# Designing a minibinder against a SIR2 family protein

The target is a SIR2 family protein from Pseudomonadota.

Target sequence: MTDTAVIDSMDTSTGTDTIIADIAAALKARGVVPYLGPGAFALLPEADCPIPRTSLELAQRLNAKVAAPGRIRSQLTAVAQFIESRRHRKTLDGILNEIFKREVPATPVHAWLATLPAPPMIVDVWYDNTLESLLTADAGRSWGQIQGLSHPQGVGEWVKYYAPGGAEVEAAAASGWETLLYKPSGSATPAGNYLISDSDFVEILTEIDIQTPIPAVVQDRRAGRSFLYLGCRFDQEIQRTFARQIAKRSSDKHWAVIEGELSKNEARFLELQNITRLDLPLDEAIRRIGEAMAA

Starting binder sequence: SEDMNRYIRSLLKLMKKLLDKMKKYYKEYVDIVLDMIGYLKYLADNALLVIKEKEGEKDENLEKFLKTIDEYLKQAQEVKDEIDKNN

Computed backbone of the complex, before any changes:
């Protein structure tokens, strides 16, 4: 048994080391778009994290304000749709502002992403300002952000552009940013605009290939690049569909850091989208990738 | 119950919007629209169970919603069949 256990451990370790080396090499070549989800906040003690760390936790916060039937209450976009349909969109937005307009401690993942040398683009699908705050604090950094809008205010206006510090700028500024922060689901700051209900996602996803709700600069920066999913799960159809559409016409090689059991639908999604799973704790994965980058 | 009726009507409105886009732009949207219709149907079915449990199988809104969902799914299937015929 000792020889078998050693062989199995060496085979597993060798495969993991190969995946880590591939990610590190791609990052050094500026060939990676990190795709950040709320799961990064699991790295904070629960008492230190004032915001929901999962779609389920956010759905629970929304249910505490406006109760939804038990059959839909675990589905974030359905709860948001229910609140919007029962009350007013402004009520939903107000609840989200109360949840996300607050200081949030940076996680090791946010800190690591902020130290990467000028990644062309980082996608962040959560509504907090943690990464924005870190990038703003780096005064020498060339960056800016693009945030998704719910209910476009003009023909074809799906996003707004913001400089460091939150001032709105024209789309043309984005071509000069060395690092683009893309928040396709919107954000609490500066605008407090959220894509979260079924209506929000039906609007954007049905237009994504034709109306190009994804800005040209985002499409240019994803082209030929691999996505690295961090703090993301793909248990829900909307999560899978949204991620698939954002990574469309990028490349055929991606990675996700997901520790533990996969749901059947999640495993199928990873396989169909050519996403190689790195089965490690998230903090260990970024540490080892960072070490491999330095070697 | 009235809150559930509003919620279900909002889902049916989204399904109708998707179906209309599918009929108009089906080559460009077919896969994502079918995925979204399936997801909305799943949500509507769960919500309809709430109505059935509270109001019974003879509720007029329940019957109307089920009929409307059936109509939309039939139309979506007809568009899908037409697309597959060209493949």
């Amino acid at each position: 048994m000792t020889d078998t256990a050693v062989i199995d451990s060496m085979d597993t370790s060798t495969g993991t080391d190969t995946i880590i080396a591939d990610i590190a090499a791609a990052l050094k070549a500026r060939g990676v778009v990190p795709y950040l989800g709320p799961g990064a906040f699991a790295l904070l003690p629960e008492a230190d994290c004032p915001i929901p760390r999962t779609s389920l936790e956010l759905a629970q916060r929304l249910n505490a304000k406006v109760a939804a039937p038990g059959r839909i209450r675990s589905q974030l976009t359905a709860v948001a749709q229910f609140i919007e349909s029962r009350r007013h969109r402004k009520t939903l937005d107000g609840i989200l502002n109360e949840i996300f307009k607050r200081e949030v401690p940076a996680t090791p993942v946010h800190a690591w992403l902020a130290t990467l040398p000028a990644p062309p683009m980082i996608v962040d699908v959560w509504y907090d300002n943690t990464l924005e705050s870190l990038l703003t604090a780096d005064a020498g950094r060339s960056w800016g952000q693009i945030q998704g809008l719910s209910h476009p205010q003009g023909v074809g206006e799906w996003v707004k552009y913001y400089a460091p510090g939150g001032a709105e700028v024209e789309a043309a500024a984005a071509s000069g940013w060395e690092t683009l922060l893309y928040k396709p689901s919107g954000s609490a700051t500066p605008a407090g605009n959220y894509l979260i209900s079924d209506s929000d996602f039906v609007e954007i996803l049905t237009e994504i290939d034709i109306q190009t709700p994804i800005p040209a600069v985002v499409q240019d920066r994803r082209a030929g690049r691999s996505f690295l999913y961090l703090g993301c799960r793909f248990d829900q159809e909307i999560q899978r569909t949204f991620a698939r559409q954002i990574a469309k016409r990028s490349s055929d090689k991606h990675w996700a850091v997901i520790e533990g059991e996969l749901s059947k639908n999640e495993a199928r999604f990873l396989e169909l989208q050519n996403i190689t799973r790195l089965d490690l704790p998230l903090d260990e994965a970024i540490r080892r990738i960072g070490e491999a980058m330095a070697a | 119950s009235e809150d559930m009726n509003r919620y279900i009507r909002s889902l049916l409105k989204l399904m109708k919007k998707l179906l209309d886009k599918m009929k108009k732009y089906y080559k460009e949207y077919v896969d994502i629209v079918l995925d979204m219709i399936g997801y909305l149907k799943y949500l509507a079915d769960n919500a309809l169970l709430v109505i059935k449990e509270k109001e019974g199988e003879k509720d007029e809104n329940l019957e109307k919603f089920l009929k409307t969902i059936d109509e939309y799914l039939k139309q979506a299937q007809e568009v899908k069949d037409e697309i597959d015929k060209n493949n």

Every structure and outcome here reflects a computational view of the interface, not a laboratory measurement.

## The second helix, the N-terminus and the connecting loop

Binder Leu34, in helix 2, makes no lasting contact with the target. What does L34Y do?

Prediction: Computed affinity is essentially unchanged, so the starting design remains the baseline on which variants are built. Tyr34 does not engage the target either, which probably explains why.

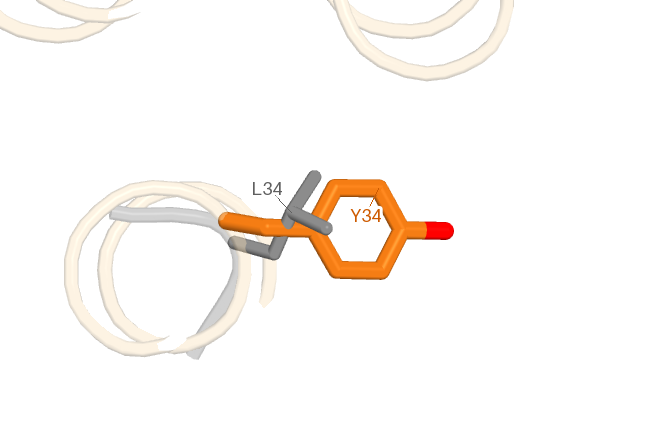
L34Y, with the old side chain gray and the new one orange; target residues, blue in the close-ups, are too distant to appear here. The close-ups each come from a single predicted structure, whose polar contacts are dashed; the text counts only contacts that most of the models share.

In helix 1, binder Asp3 rests against target Phe82 and Arg86 and forms a salt bridge with the arginine. Does lengthening it with D3E matter?

Prediction: Binding is expected to stay about the same, and the baseline keeps Asp3. Glu3 makes the same contacts, suggesting that either acid can serve.

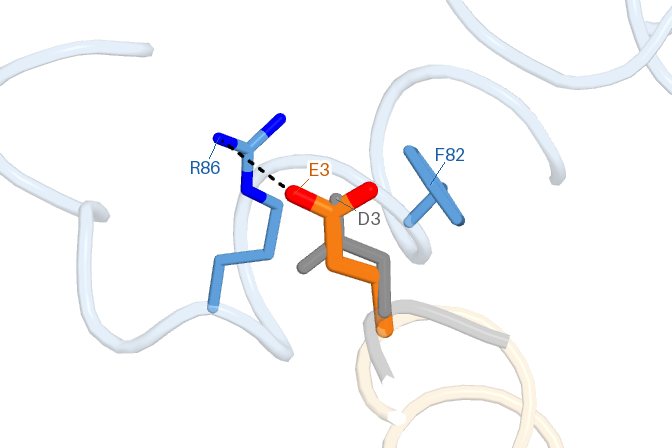
D3E beside target Phe82 and Arg86.

Binder Tyr29, in a loop, touches target Thr206 and Ile210 and hydrogen bonds to the Thr206 backbone. How does Y29K fare?

Prediction: Predicted affinity rises, and Y29K joins the baseline. Lys29 lies against target Asp209, where a positive charge plausibly suits the acidic surroundings. Binder Val33 and Tyr39 also gain contact with target Thr206 and Asp198, respectively.

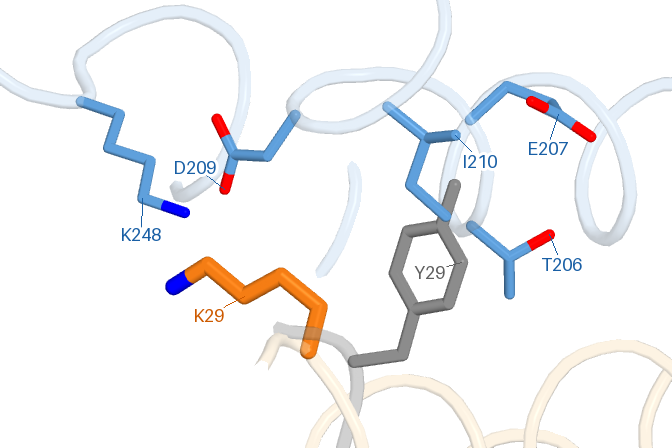
Y29K with target Thr206, Asp209 and Ile210.

## Along the two binding helices

Binder Asp3 pairs with target Arg86, while binder Asp35, in helix 2, only grazes target Glu237 and Arg244. What follows from D3I+D35H?

Prediction: The pair is predicted to diminish binding and is dropped. Ile3 still touches target Phe82 and Arg86 but cannot form a salt bridge, and His35 meets target Glu237. The lost charge pair may matter, though either substitution could be responsible.

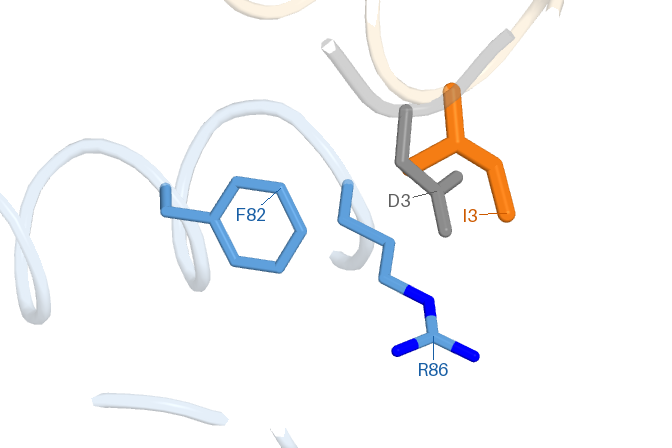
D3I beside target Phe82 and Arg86.

Binder Leu14, in helix 1, touches target Ser199, and binder Glu53, in helix 2, forms a salt bridge with target Arg71. What about L14F+E53R?

Prediction: Predicted affinity falls sharply, and the baseline stands. The binder cannot be placed reliably, so its new contacts are unknown. A bulky ring could crowd the interface, and Arg53 could repel target Arg71.

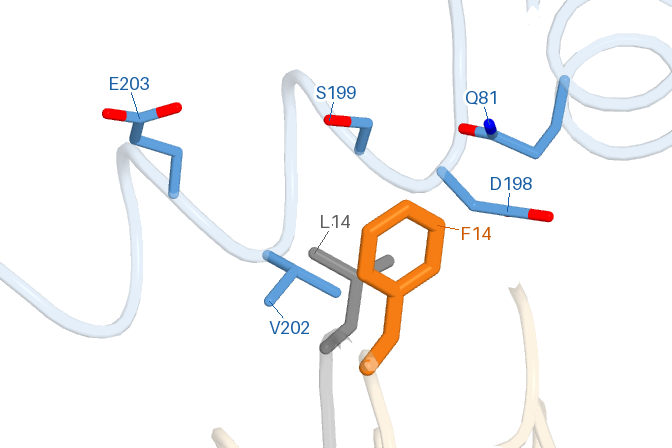
L14F with target Asp198, Ser199 and Val202.

In helix 2, binder Leu40 contacts target Val202, and binder Val50 sits against target Pro69 and Arg71. What happens with L40F+V50G?

Prediction: This variant is expected to be a much stronger binder, and both substitutions enter the baseline. Neither new residue holds a steady target contact. Instead the binder repositions, bringing its Leu14 against target Asp198 and Val202, and its Lys17 against Val202 too. The gain may come from this new seating, but cannot be assigned to either substitution alone.

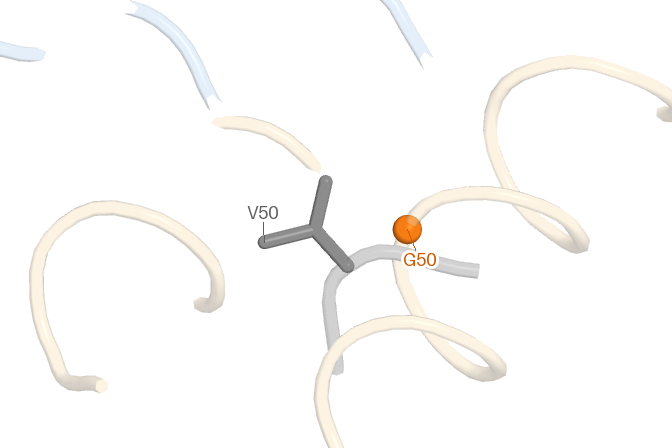
V50G, with no target residue near enough to draw.

## Charged edges and the patch around target Phe82

Binder Asp35 now forms a salt bridge with target Arg244 and a hydrogen bond with target Gln245. How does the charge reversal D35R play out?

Prediction: It is computed to be strongly unfavorable, so Asp35 stays. Arg35 pairs with target Glu237 but presses against the positive target Arg244, and the binder shifts. The new salt bridge apparently cannot offset the repulsion and the lost bonds.

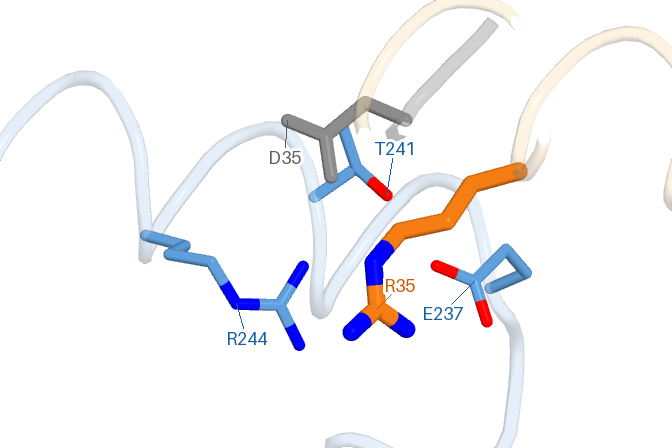
D35R among target Glu237, Thr241 and Arg244.

Binder Asp3 still contacts target Phe82 and Arg86. What does trimming it with D3A do?

Prediction: Modelled affinity falls steeply, and Asp3 is retained. Ala3 touches only target Arg86, without a salt bridge. The pose changes, and distant binder Asp35 loses its bonds to target Arg244 and Gln245. Since glutamate was tolerated earlier, an acid here probably helps hold the binder in place.

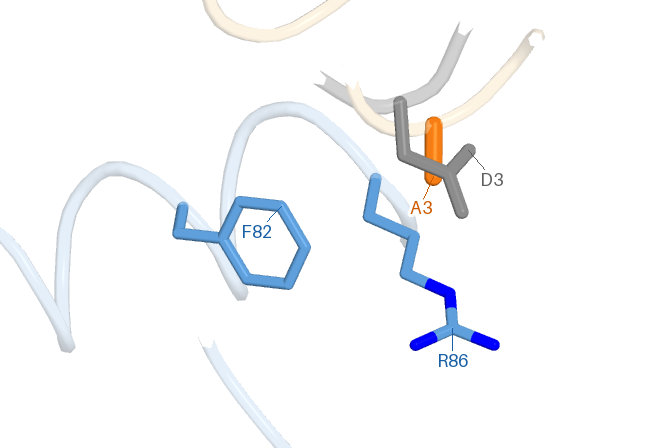
D3A beside target Phe82 and Arg86.

Binder Tyr7, in helix 1, nestles among target Ile72, Ala78, Gln81 and Phe82, while binder Lys29 now has no regular partner. What is the effect of Y7D+K29E?

Prediction: A far weaker binder is expected, and neither substitution is kept. Asp7 forms a salt bridge with target Arg86, and Glu29 forms one with target Lys248 while approaching the negative target Asp209. Losing the aromatic packing is a likely cost, although this variant does not isolate it.

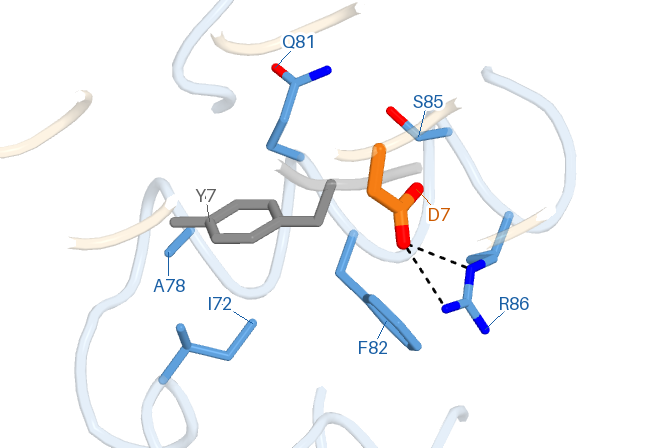
Y7D with target Ile72, Ala78, Gln81, Phe82 and Arg86.

Binder Arg6, in helix 1, just brushes target Ser85. Does R6T make a difference?

Prediction: It is predicted to diminish binding greatly, so Arg6 remains. Thr6 has no stable target contact, and as the binder moves, its Ser10 loses a hydrogen bond to target Gln81. The slight contact made by Arg6 does not explain so large an effect.

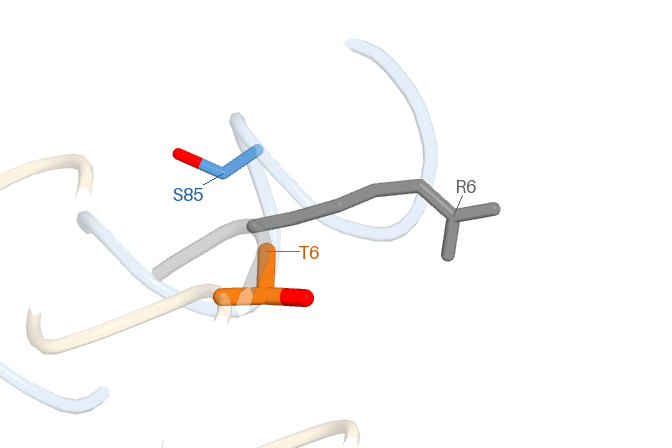
R6T near target Ser85.

With binder Arg6 skimming target Ser85, and binder Asp31 in helix 2 forming a salt bridge to target Lys248, how does R6K+D31G fare?

Prediction: The combination is computed to be highly unfavorable and is set aside. Lys6 lightly touches target Ser85 and Arg86, Gly31 has no partner, and the pose shifts. The missing salt bridge or glycine's tendency to loosen helices could contribute, as could the loss of Arg6.

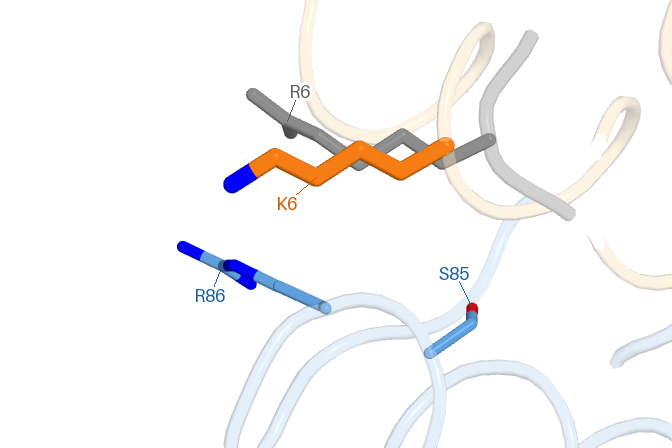
R6K near target Ser85 and Arg86.

Binder Lys17, in helix 1, lies on target Val202 and pairs with target Glu203, while binder Asp35 bonds to target Arg244 and Gln245. What comes of K17I+D35Q?

Prediction: Predicted affinity falls a long way, leaving the baseline as it is. In an altered pose, Ile17 scarcely reaches target Val202, and Gln35 hydrogen bonds to target Arg244. Both positions give up salt bridges, a plausible cause, though their shares cannot be separated.

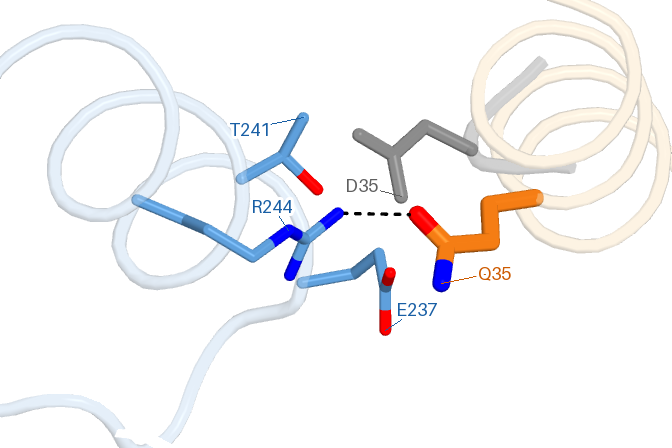
D35Q among target Glu237, Thr241 and Arg244.

Binder Asp31 pairs with target Lys248. What if the only substitution is D31Q?

Prediction: The variant is expected to be a much weaker binder, so Asp31 stays. Gln31 finds no steady partner, and the binder moves, breaking the hydrogen bond from its Tyr39 to target Asp198. Glutamine suits helices, so the lost negative charge is the likelier cause, and it may also account for the Gly31 variant.

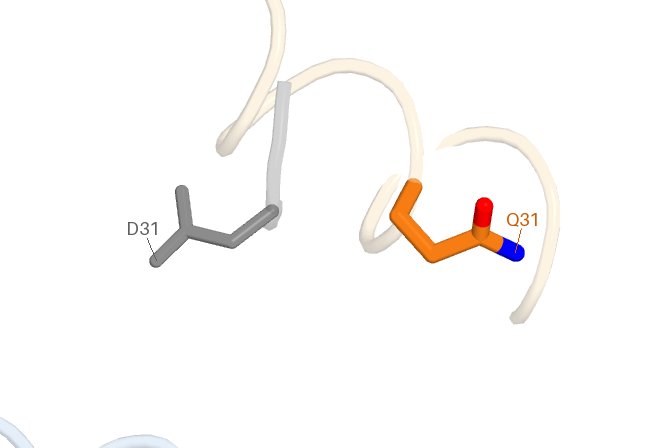
D31Q, with no target residue close enough to show.

Binder Asp35 offers a small acid to target Arg244 and Gln245. How does the large aromatic ring of D35W compare?

Prediction: This substitution is predicted to diminish binding severely and is not adopted. Trp35 settles against target Glu237 and Ile238, while the changed pose draws binder Tyr39 off target Val202 and Leu205. Every replacement tried at position 35 removes the acid, and added packing seems unable to compensate.

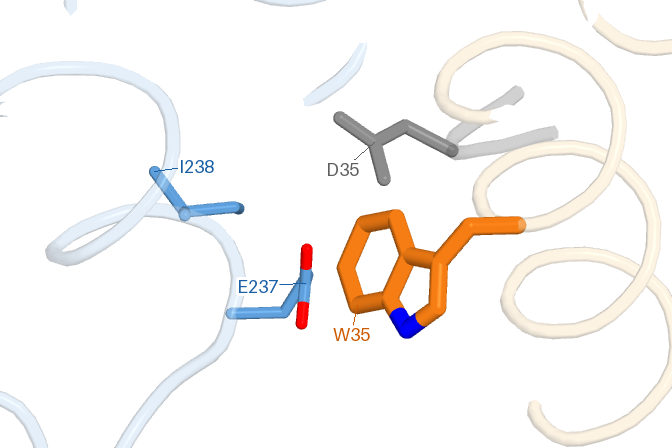
D35W beside target Glu237 and Ile238.

## Around target Thr206

Binder Lys21, in helix 1, touches target Thr206 and forms a salt bridge with target Glu207. What does K21R change?

Prediction: Expected affinity holds roughly level, and the baseline keeps Lys21. Arg21 preserves those contacts, reaches target Ile210 and hydrogen bonds to the backbone of target Thr206. The shared positive charge may matter more than these additions.

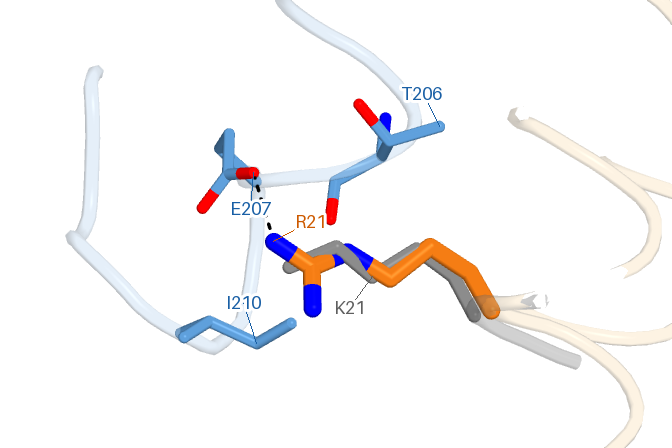
K21R with target Thr206, Glu207 and Ile210.

Binder Arg6 has only a glancing contact with target Ser85, and binder Lys29 has no persistent one. Where does R6W+K29Q lead?

Prediction: Computed affinity falls substantially, and both substitutions are discarded. Trp6 lies against target Ser85 and Arg86, and Gln29 hydrogen bonds to the target backbone at Leu205 and Thr206. However, the binder shifts, and its Tyr7 leaves target Phe82 while its Ser10 loses the bond to target Gln81. The new contacts may come at the expense of more useful ones.

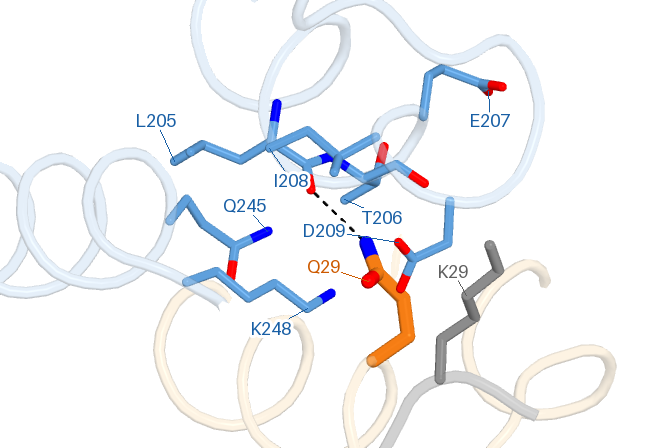
K29Q with target Leu205, Thr206 and Asp209.

## The interface as a whole

The best design carries Y29K+L40F+V50G. It has a confidently modelled interface and is predicted to bind far more strongly than the starting binder.

Final sequence: SEDMNRYIRSLLKLMKKLLDKMKKYYKEKVDIVLDMIGYFKYLADNALLGIKEKEGEKDENLEKFLKTIDEYLKQAQEVKDEIDKNN

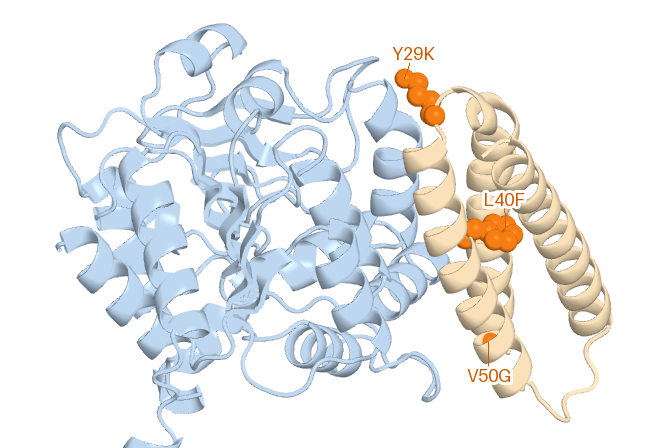
The final complex, with the target pale blue, the binder pale orange and side chains that differ from the start as orange spheres.

On binder helix 1, the predictions favor an acid at position 3 facing target Arg86, and arginine at position 6 for reasons the contacts leave open. Lysine or arginine at position 21 serves target Glu207. Binder Tyr7 against target Phe82, and binder Leu14 and Lys17 around target Val202 and Glu203, also appear worth keeping, though each is changed only alongside another residue.

On helix 2, they favor aspartates at positions 31 and 35, facing target Lys248 and Arg244. Binder Tyr39, never substituted, spans target Asp198, Val202, Leu205 and Ile238, while binder Glu53 meets the target loop around Arg71. Binder Lys29 and the Phe40 and Gly50 pair are favored despite lacking steady target contacts in the final pose, perhaps because they influence how the helices sit.

The predictions argue against neutralizing or reversing the binder's paired charges, and against gaining a local contact at the price of established ones elsewhere.